# Substitutions at the interface between a nanobody and a YD repeat-containing protein

The nanobody covered a surface of β-strands and adjoining loops on a YD repeat-containing protein from *Umboniibacter marinipuniceus*. This surface was rich in serine and threonine, with scattered hydrophobic, aromatic and charged side chains.

Target sequence, possibly a single domain: MTSATMNRGGMSSQINYSPTTGRPTQFYQGGRLVREITSYTVDGRIISQRFPGLYTEYFSYNERGELTSYSKSSGSDTLAASYTYDQDGLLTGVESDEGIAKVGTEYFYNENGQATQERHTAPLPPPPPPPPTCNFPCFNEL

Starting nanobody: QVQLQESGGGLVQPGGSLRLSCAASGTIPLDHRLGWYRQAPGKERELVASIALTTITEYAESVEGRFTISRDNVKNTLYLQMNSLKPEDTAMYYCRDIARLSWGQGTQVTVSS

Here is the predicted structure of the unmutated complex.
Amino acid sequence: MTSATMNRGGMSSQINYSPTTGRPTQFYQGGRLVREITSYTVDGRIISQRFPGLYTEYFSYNERGELTSYSKSSGSDTLAASYTYDQDGLLTGVESDEGIAKVGTEYFYNENGQATQERHTAPLPPPPPPPPTCNFPCFNEL
Amino acid sequence: QVQLQESGGGLVQPGGSLRLSCAASGTIPLDHRLGWYRQAPGKERELVASIALTTITEYAESVEGRFTISRDNVKNTLYLQMNSLKPEDTAMYYCRDIARLSWGQGTQVTVSS
């Protein structure tokens, strides 16, 4: 097992890495596991991770590597979202629910890639987290 | 559009077993999170078990150790093996492709003497 440890102000942090890929797998603070990345795509995007005692997250991607689905569960509660894109990689739709009812937003663009319209199936529940703004995996999210 | 159809529900005595099946009308990508949910009368629909990549499973605390989720990617079928059934497991059970936000129609499970 490959690891890195930092001590600051009497608090230790530890990151464990996959011996085969070099990717982060487990994150400890004060000797307690606070995040575990349980699976990656071949090219290093997170498929699943958990935050013990809080929730688990799942991600799916299309062949271009764009995020197409996200879900988060805590006990029996589930939040799920799906994302669609056009051929240029512009986000065209977000749908989400907390079990049964779907809500969503569609986005429209002109030939220059400029946004021209949003269409809502309102009112939206609190949105799921946006697609991550950094490439996975993200250490800054700890 | 891929459709989901549950089967295998029924009436069973406490301590009995049932195996639920959810047949998909087409291919579901392996990394889609699939799940079984249930809704008892007067309660909210709740996640019972989920699976991704055939190996990443989660279970509700109330069913852990008694229920097993599995997936056959050749048959495009999701399963829920339900052992040691209790009256509180009585509910309509729904199959879901969580990544697509899609639901099956449900199959009733009733556990009573």

All structures and outcomes described here were predicted by computation, and none was tested experimentally. Each mutant was made from, and compared with, the baseline, meaning the best design up to that point. Numbering is sequential along each chain and follows no antibody scheme. Target residues are always identified as such, and all others belong to the binder.

## The three CDR loops across the target strands

The first mutant had glutamate in place of Ile56, methionine in place of Glu58, isoleucine in place of Arg96 and lysine in place of Ile98. Ile56 had rested on target Tyr58, Glu58 had hydrogen-bonded to target Tyr58 and Ser73, Arg96 had formed a salt bridge with target Asp97, and Ile98 had grazed target Ser71 and Ala80. With these substitutions introduced, the predicted verdict for binding was severe impairment. No reliable pose emerged. Removing the salt bridge may have contributed, but its effect was not isolated.

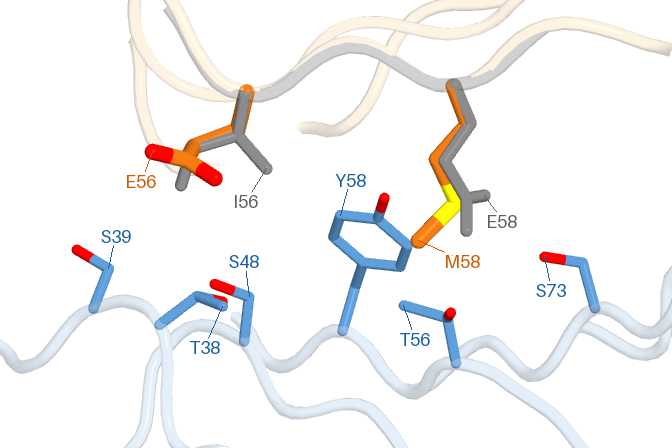
Methionine in place of Glu58 and glutamate in place of Ile56 are overlaid on the baseline pose near target Ser48, Tyr58 and Ser73, with old side chains gray, new ones orange and target residues blue. Throughout, dashed lines are the polar contacts of just the one model drawn; some don't hold up in repeat predictions, and the text doesn't count them.

The second mutant carried tyrosine in place of Arg33, phenylalanine in place of Glu58, proline in place of Arg96 and tyrosine in place of Ala99. Arg33 had lain against target Tyr58 and hydrogen-bonded to target Ser71 and Ser73, Glu58 and Arg96 had made the polar contacts above, and Ala99 had brushed target Ser60, Ser69 and Ser82. Predicted binding after these substitutions was much weaker. The binder could not be placed with confidence, perhaps because several polar interactions were disturbed together.

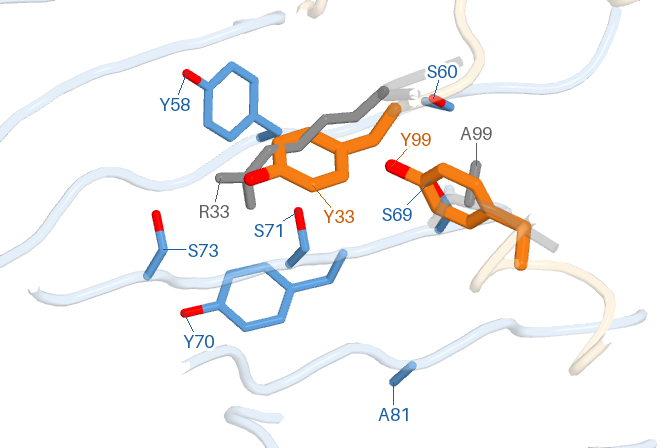
Tyrosines in place of Arg33 and Ala99 are overlaid on the baseline pose near target Tyr58, Ser69 and Ser71.

The third mutant combined proline in place of Ala52, alanine in place of Leu53, glutamate in place of Ile98 and phenylalanine in place of Leu101. Ala52 had contacted target Tyr58, Leu53 had met target Ile47, and Ile98 had made only glancing contact. Leu101 had nestled among target Ala80, Ala81, Glu95, Ser96 and Lys102, its backbone hydrogen-bonded to that lysine. Seemingly, this mutant's modelled affinity was far lower than the baseline's. Its pose was uncertain, so a poorer hydrophobic fit remained only a possible explanation.

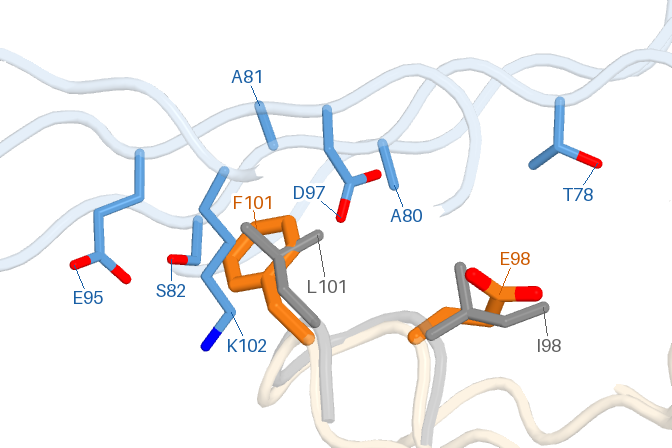
Phenylalanine in place of Leu101 and glutamate in place of Ile98 are overlaid on the baseline pose near target Ala80, Glu95 and Lys102.

The fourth mutant had glutamine in place of Arg33, phenylalanine in place of Leu53, leucine in place of Ile56 and isoleucine in place of Leu101. Arg33 and Ile56 had touched target Tyr58, Leu53 target Ile47, and Leu101 the patch around target Ala80. Once these were combined, binding was expected to decrease sharply relative to the baseline. No dependable pose was found, although all three hydrophobic positions stayed hydrophobic.

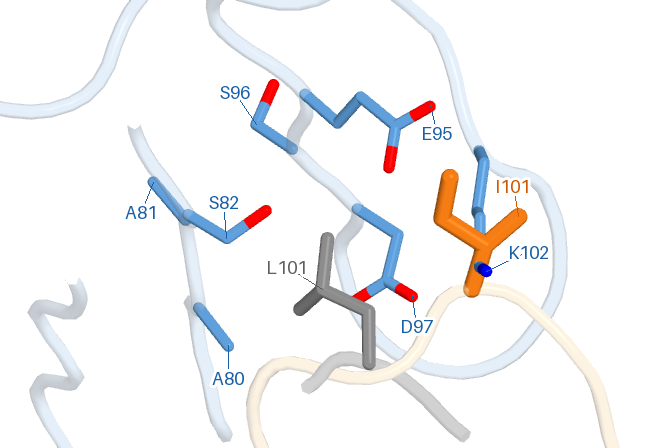
Isoleucine in place of Leu101 is overlaid on the baseline pose near target Ala80, Glu95 and Ser96.

The fifth mutant carried proline in place of Asp31, tryptophan in place of Ala52, tyrosine in place of Arg96 and leucine in place of Ala99. The Asp31 backbone had hydrogen-bonded to target Ser60, Ala52 had met target Tyr58, Arg96 had paired with target Asp97, and Ala99 had skimmed target serines. The substitutions made computed binding much weaker. Without a trustworthy pose, crowding at the former alanines could only be suspected.

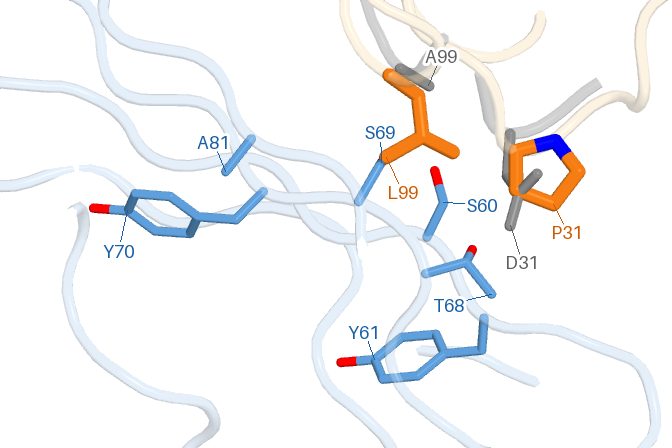
Leucine in place of Ala99 and proline in place of Asp31 are overlaid on the baseline pose near target Ser60, Tyr61 and Ser69.

The sixth mutant combined phenylalanine in place of Leu53, valine in place of Ile56, tyrosine in place of Glu58 and serine in place of Arg96. Between them, the original residues had engaged target Ile47, Tyr58, Ser73 and Asp97. With this set introduced, the modelled verdict was a large impairment of binding. The pose was unresolved, and removal of the salt bridge was again one of several possible causes.

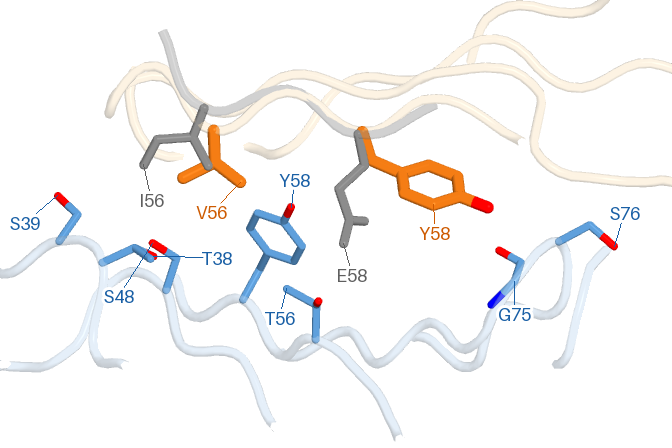
Tyrosine in place of Glu58 and valine in place of Ile56 are overlaid on the baseline pose near target Ser48, Thr56 and Tyr58.

## CDR1 and CDR2 around target Tyr58 and Ser60

The seventh mutant had only tryptophan in place of Asp31, whose backbone had bonded to target Ser60. Binding after this substitution was predicted to be far weaker, and no convincing pose remained. Although the original bond used the backbone, the side chain evidently mattered, possibly because a bulky indole could not fit or reshaped CDR1.

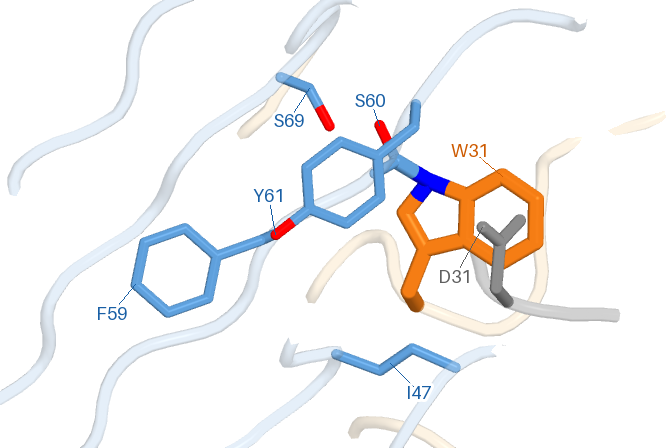
Tryptophan in place of Asp31 is shown with target Ile47, Ser60 and Tyr61.

The eighth mutant had threonine in place of Ser50, a CDR2 residue that had just reached target Tyr58. Its predicted affinity, compared with the baseline's, was higher, and it became the new baseline. Thr50 made no persistent target contact. The Asp31 backbone bond moved from target Ser60 to target Tyr58, and Glu58 lost its hydrogen bond to that tyrosine. These contacts did not clearly explain the gain, though the β-branched threonine may have repositioned its neighbours.

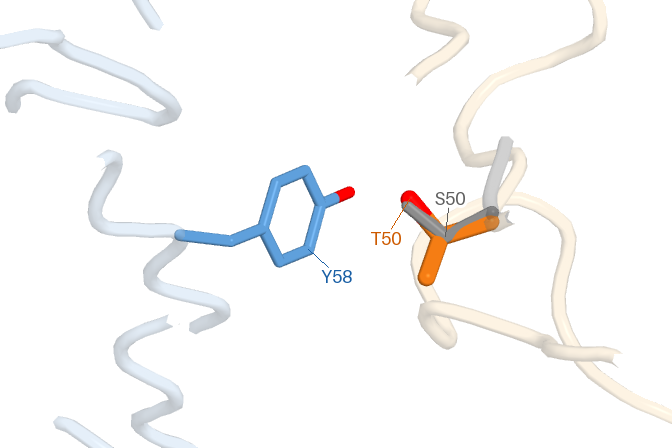
Threonine in place of Ser50 is shown with target Tyr58.

The ninth mutant had histidine in place of Arg33, which had lain on target Tyr58 and bonded to target Ser71 and Ser73. Once this change was made, binding was expected to decrease relative to the baseline. His33 kept the contacts with target Tyr58 and Ser71 but not target Ser73, so its shorter reach was a plausible cost in this setting. The Asp31 backbone bond returned to target Ser60, Glu58 regained its bond to target Tyr58, and Leu47 met target Thr78.

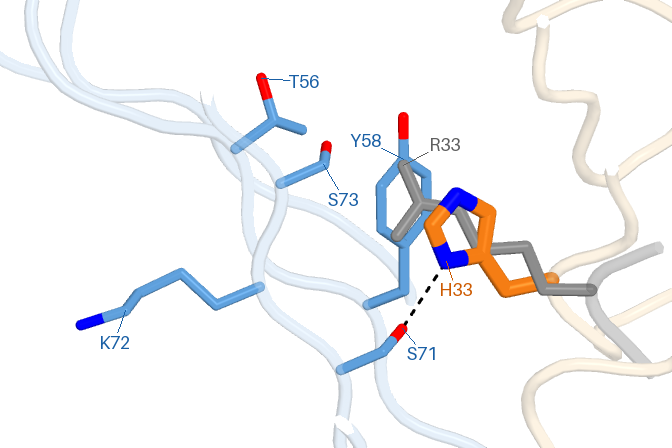
Histidine in place of Arg33 is shown with target Tyr58, Ser71 and Ser73.

The tenth mutant combined histidine in place of Arg33, aspartate in place of Thr50, valine in place of Ala52 and threonine in place of Ile56. Arg33 had made the contacts just described, Thr50 had lacked a steady partner, Ala52 had touched target Tyr58, and Ile56 had by now rested on target Ser48. Together, the substitutions made predicted binding stronger, and all four were carried forward.

The pose shifted. His33 and Val52 lay against target Tyr58, and His33 bonded to target Ser71. Asp50 only grazed target Tyr58 and Ser73, and binder Thr56 brushed target Thr38 and Ser48. Asp31 moved its backbone bond from target Tyr58 to target Ser60, contacted target Ile47 and bonded to the backbone of target Tyr61, while Glu58 lost its bond to target Ser73. Since histidine alone had been unfavorable, the gain probably depended on its companions reseating the binder, although none could be credited individually.

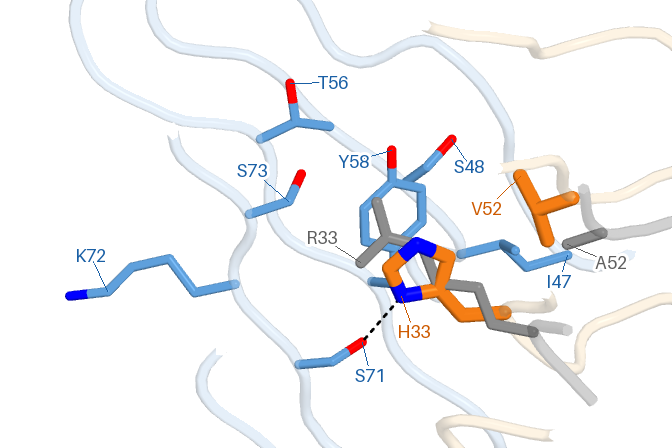
Histidine in place of Arg33 and valine in place of Ala52 are shown with target Ile47, Tyr58 and Ser71.

The eleventh mutant had serine in place of His32, which had lightly touched target Ser60. With serine introduced, the computed verdict for binding was impairment. Ser32 had no lasting target contact, and Asp31 lost its backbone bond to target Ser60, although Glu46 gained contact with target Ser76 and Val52 with target Ile47. His32 may have supported the shape of CDR1.

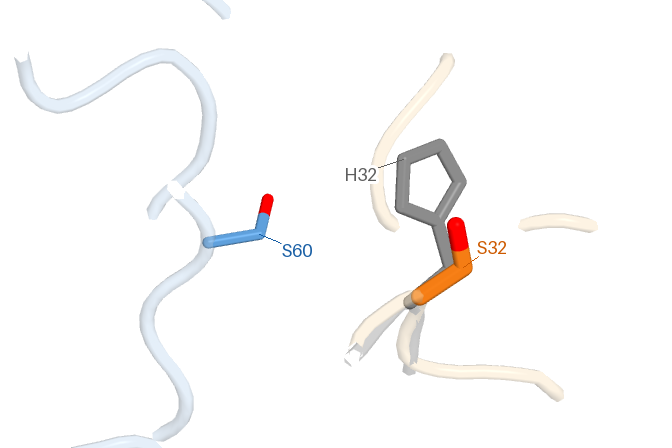
Serine in place of His32 is shown with target Ser60.

## CDR3 and its neighbouring loops

The twelfth mutant had tyrosine in place of Ala99, whose backbone had hydrogen-bonded to target Ser69 in this baseline. Modelled binding after the substitution was much weaker. Tyr99 pressed against target Tyr58, Ser60, Ser69, Tyr70 and Ser71 and bonded to the backbone of target Tyr58 and Phe59. Asp31 gained a different bond to target Ser60, and Leu47 met target Thr78. However, the backbone-mediated bonds linking Asp31 to target Ser60 and Tyr61, and Leu101 to target Lys102, disappeared. The large ring probably won its contacts by displacing more valuable ones.

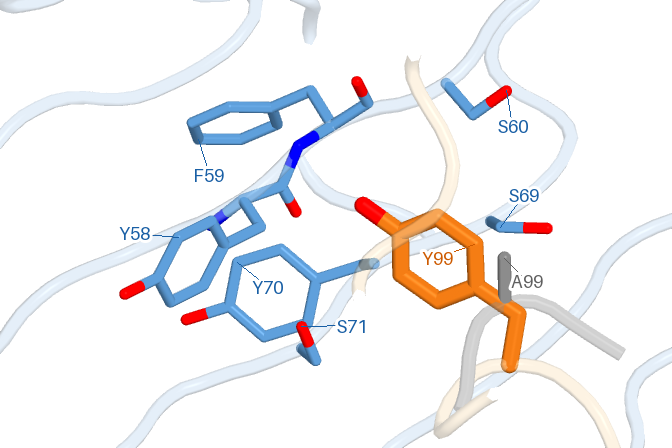
Tyrosine in place of Ala99 is shown with target Tyr58, Phe59, Ser60 and Ser69.

The thirteenth mutant had phenylalanine in place of Ile98, which had rested on target Thr78. Its computed affinity was far lower than the baseline's. Phe98 reached target Ser71, Thr78 and Ala80. Framework Leu47 also met target Thr78, but lost both its packing and its backbone-to-backbone hydrogen bond with target Ser76, and Asp31 lost its backbone bond to target Ser60. The extra bulk may have wedged the surfaces apart.

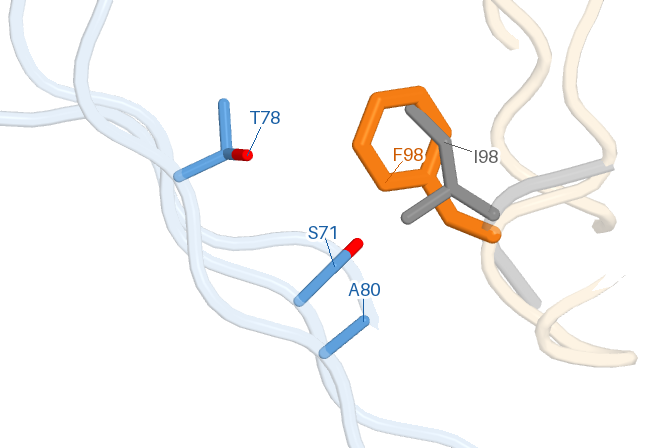
Phenylalanine in place of Ile98 is shown with target Ser71, Thr78 and Ala80.

The fourteenth mutant carried asparagine in place of Asp31, alanine in place of Leu53, threonine in place of Ile98 and glutamate in place of Leu101. Asp31 had engaged target Ile47, Ser60 and Tyr61, Leu53 target Ile47, Ile98 target Thr78, and Leu101 target Ala80, Ser82, Glu95, Ser96 and Lys102. For this mutant, binding was expected to fall steeply relative to the baseline. No pose could be trusted, but reduced hydrophobic contact and a negative charge near target Glu95 were plausible liabilities.

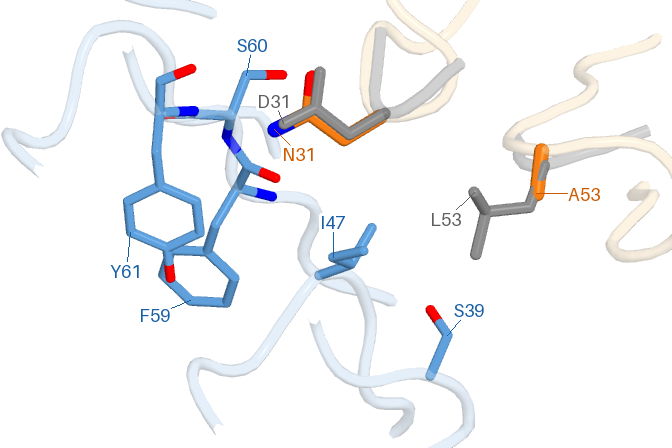
Asparagine in place of Asp31 and alanine in place of Leu53 are overlaid on the baseline pose near target Ile47, Ser60 and Tyr61.

The fifteenth mutant had isoleucine in place of Leu53, valine in place of binder Thr56, leucine in place of Glu58 and leucine in place of Ile98. Leu53 had contacted target Ile47, binder Thr56 had skimmed target Thr38 and Ser48, Glu58 had touched and hydrogen-bonded to target Thr56, and Ile98 had met target Thr78. The substitutions made predicted binding far weaker and left the pose in doubt. Loss of the glutamate's polar group or the altered branching elsewhere could have been responsible.

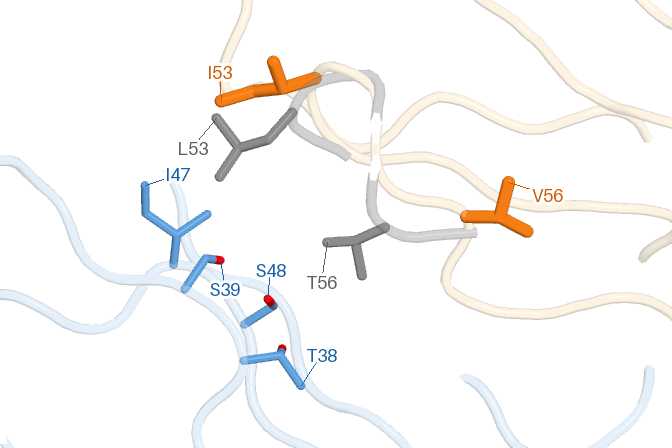
Isoleucine in place of Leu53 and valine in place of binder Thr56 are overlaid on the baseline pose near target Thr38, Ile47 and Ser48.

The sixteenth mutant combined isoleucine in place of His33, lysine in place of Leu53, and histidines in place of Ala99 and Leu101. His33 had engaged target Tyr58 and Ser71, Leu53 target Ile47, Ala99 target Ser69, and Leu101 the patch around target Ala80. With these introduced, the predicted verdict for binding was severe impairment. No reliable pose was obtained, possibly because isoleucine could not supply the histidine's hydrogen bond and both leucines gave way to polar residues.

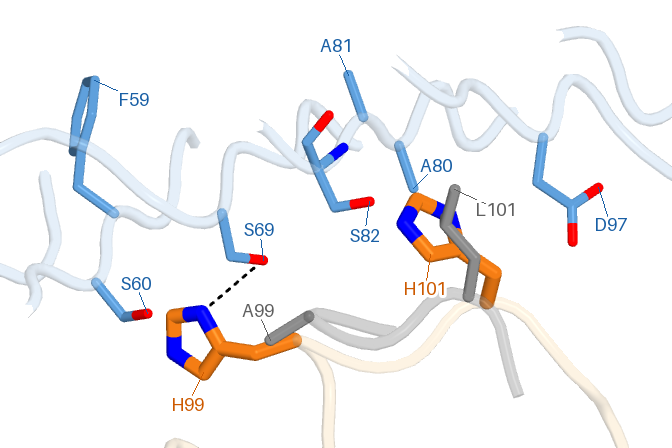
Histidines in place of Leu101 and Ala99 are overlaid on the baseline pose near target Ser69, Ala80 and Ser82.

## The interface as a whole

The best design was the tenth mutant, predicted to bind far better than the starting nanobody. It had histidine in place of Arg33, aspartate in place of Ser50, valine in place of Ala52 and threonine in place of Ile56, and its interface was modelled with confidence.

Final nanobody: QVQLQESGGGLVQPGGSLRLSCAASGTIPLDHHLGWYRQAPGKERELVADIVLTTTTEYAESVEGRFTISRDNVKNTLYLQMNSLKPEDTAMYYCRDIARLSWGQGTQVTVSS

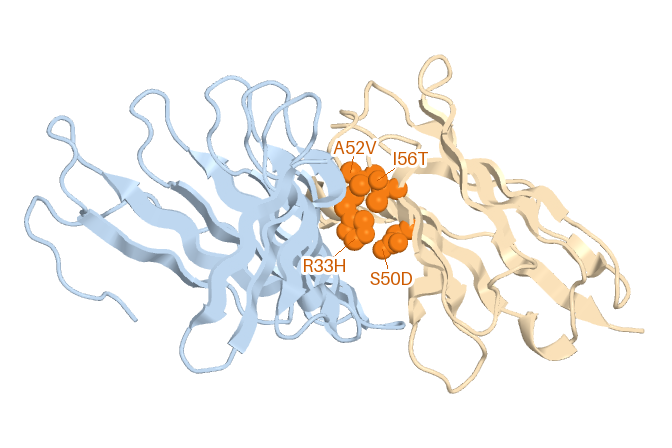
The whole final complex is shown with the target pale blue, the binder pale orange and side chains that differ from the start as orange spheres.

The predictions favored compact side chains that let the binder lie close to the target's strands. In CDR1 and CDR2, they favored Asp31 beside target Ser60 and Tyr61, with His32 retained, and His33 and Val52 against target Tyr58. The latter pair was favorable as part of a set with Asp50 and binder Thr56, whereas His33 alone was not.

The preferred interface also kept aliphatic Leu53, Ile98 and Leu101 on target Ile47, Thr78 and Ala80, respectively, a small Ala99 beside target Ser69, a hydrogen-bonding Glu58 at target Thr56, and a positive Arg96 opposite target Asp97. Framework Tyr37, Arg45 and Leu47 met target Thr78, Ile100 and Ser76. Binder positions 53, 58, 96 and 101 were changed only in combination, so their individual requirements remained tentative. The clearest predicted liability was a large aromatic side chain at binder position 31, 98 or 99, even where it added contacts of its own.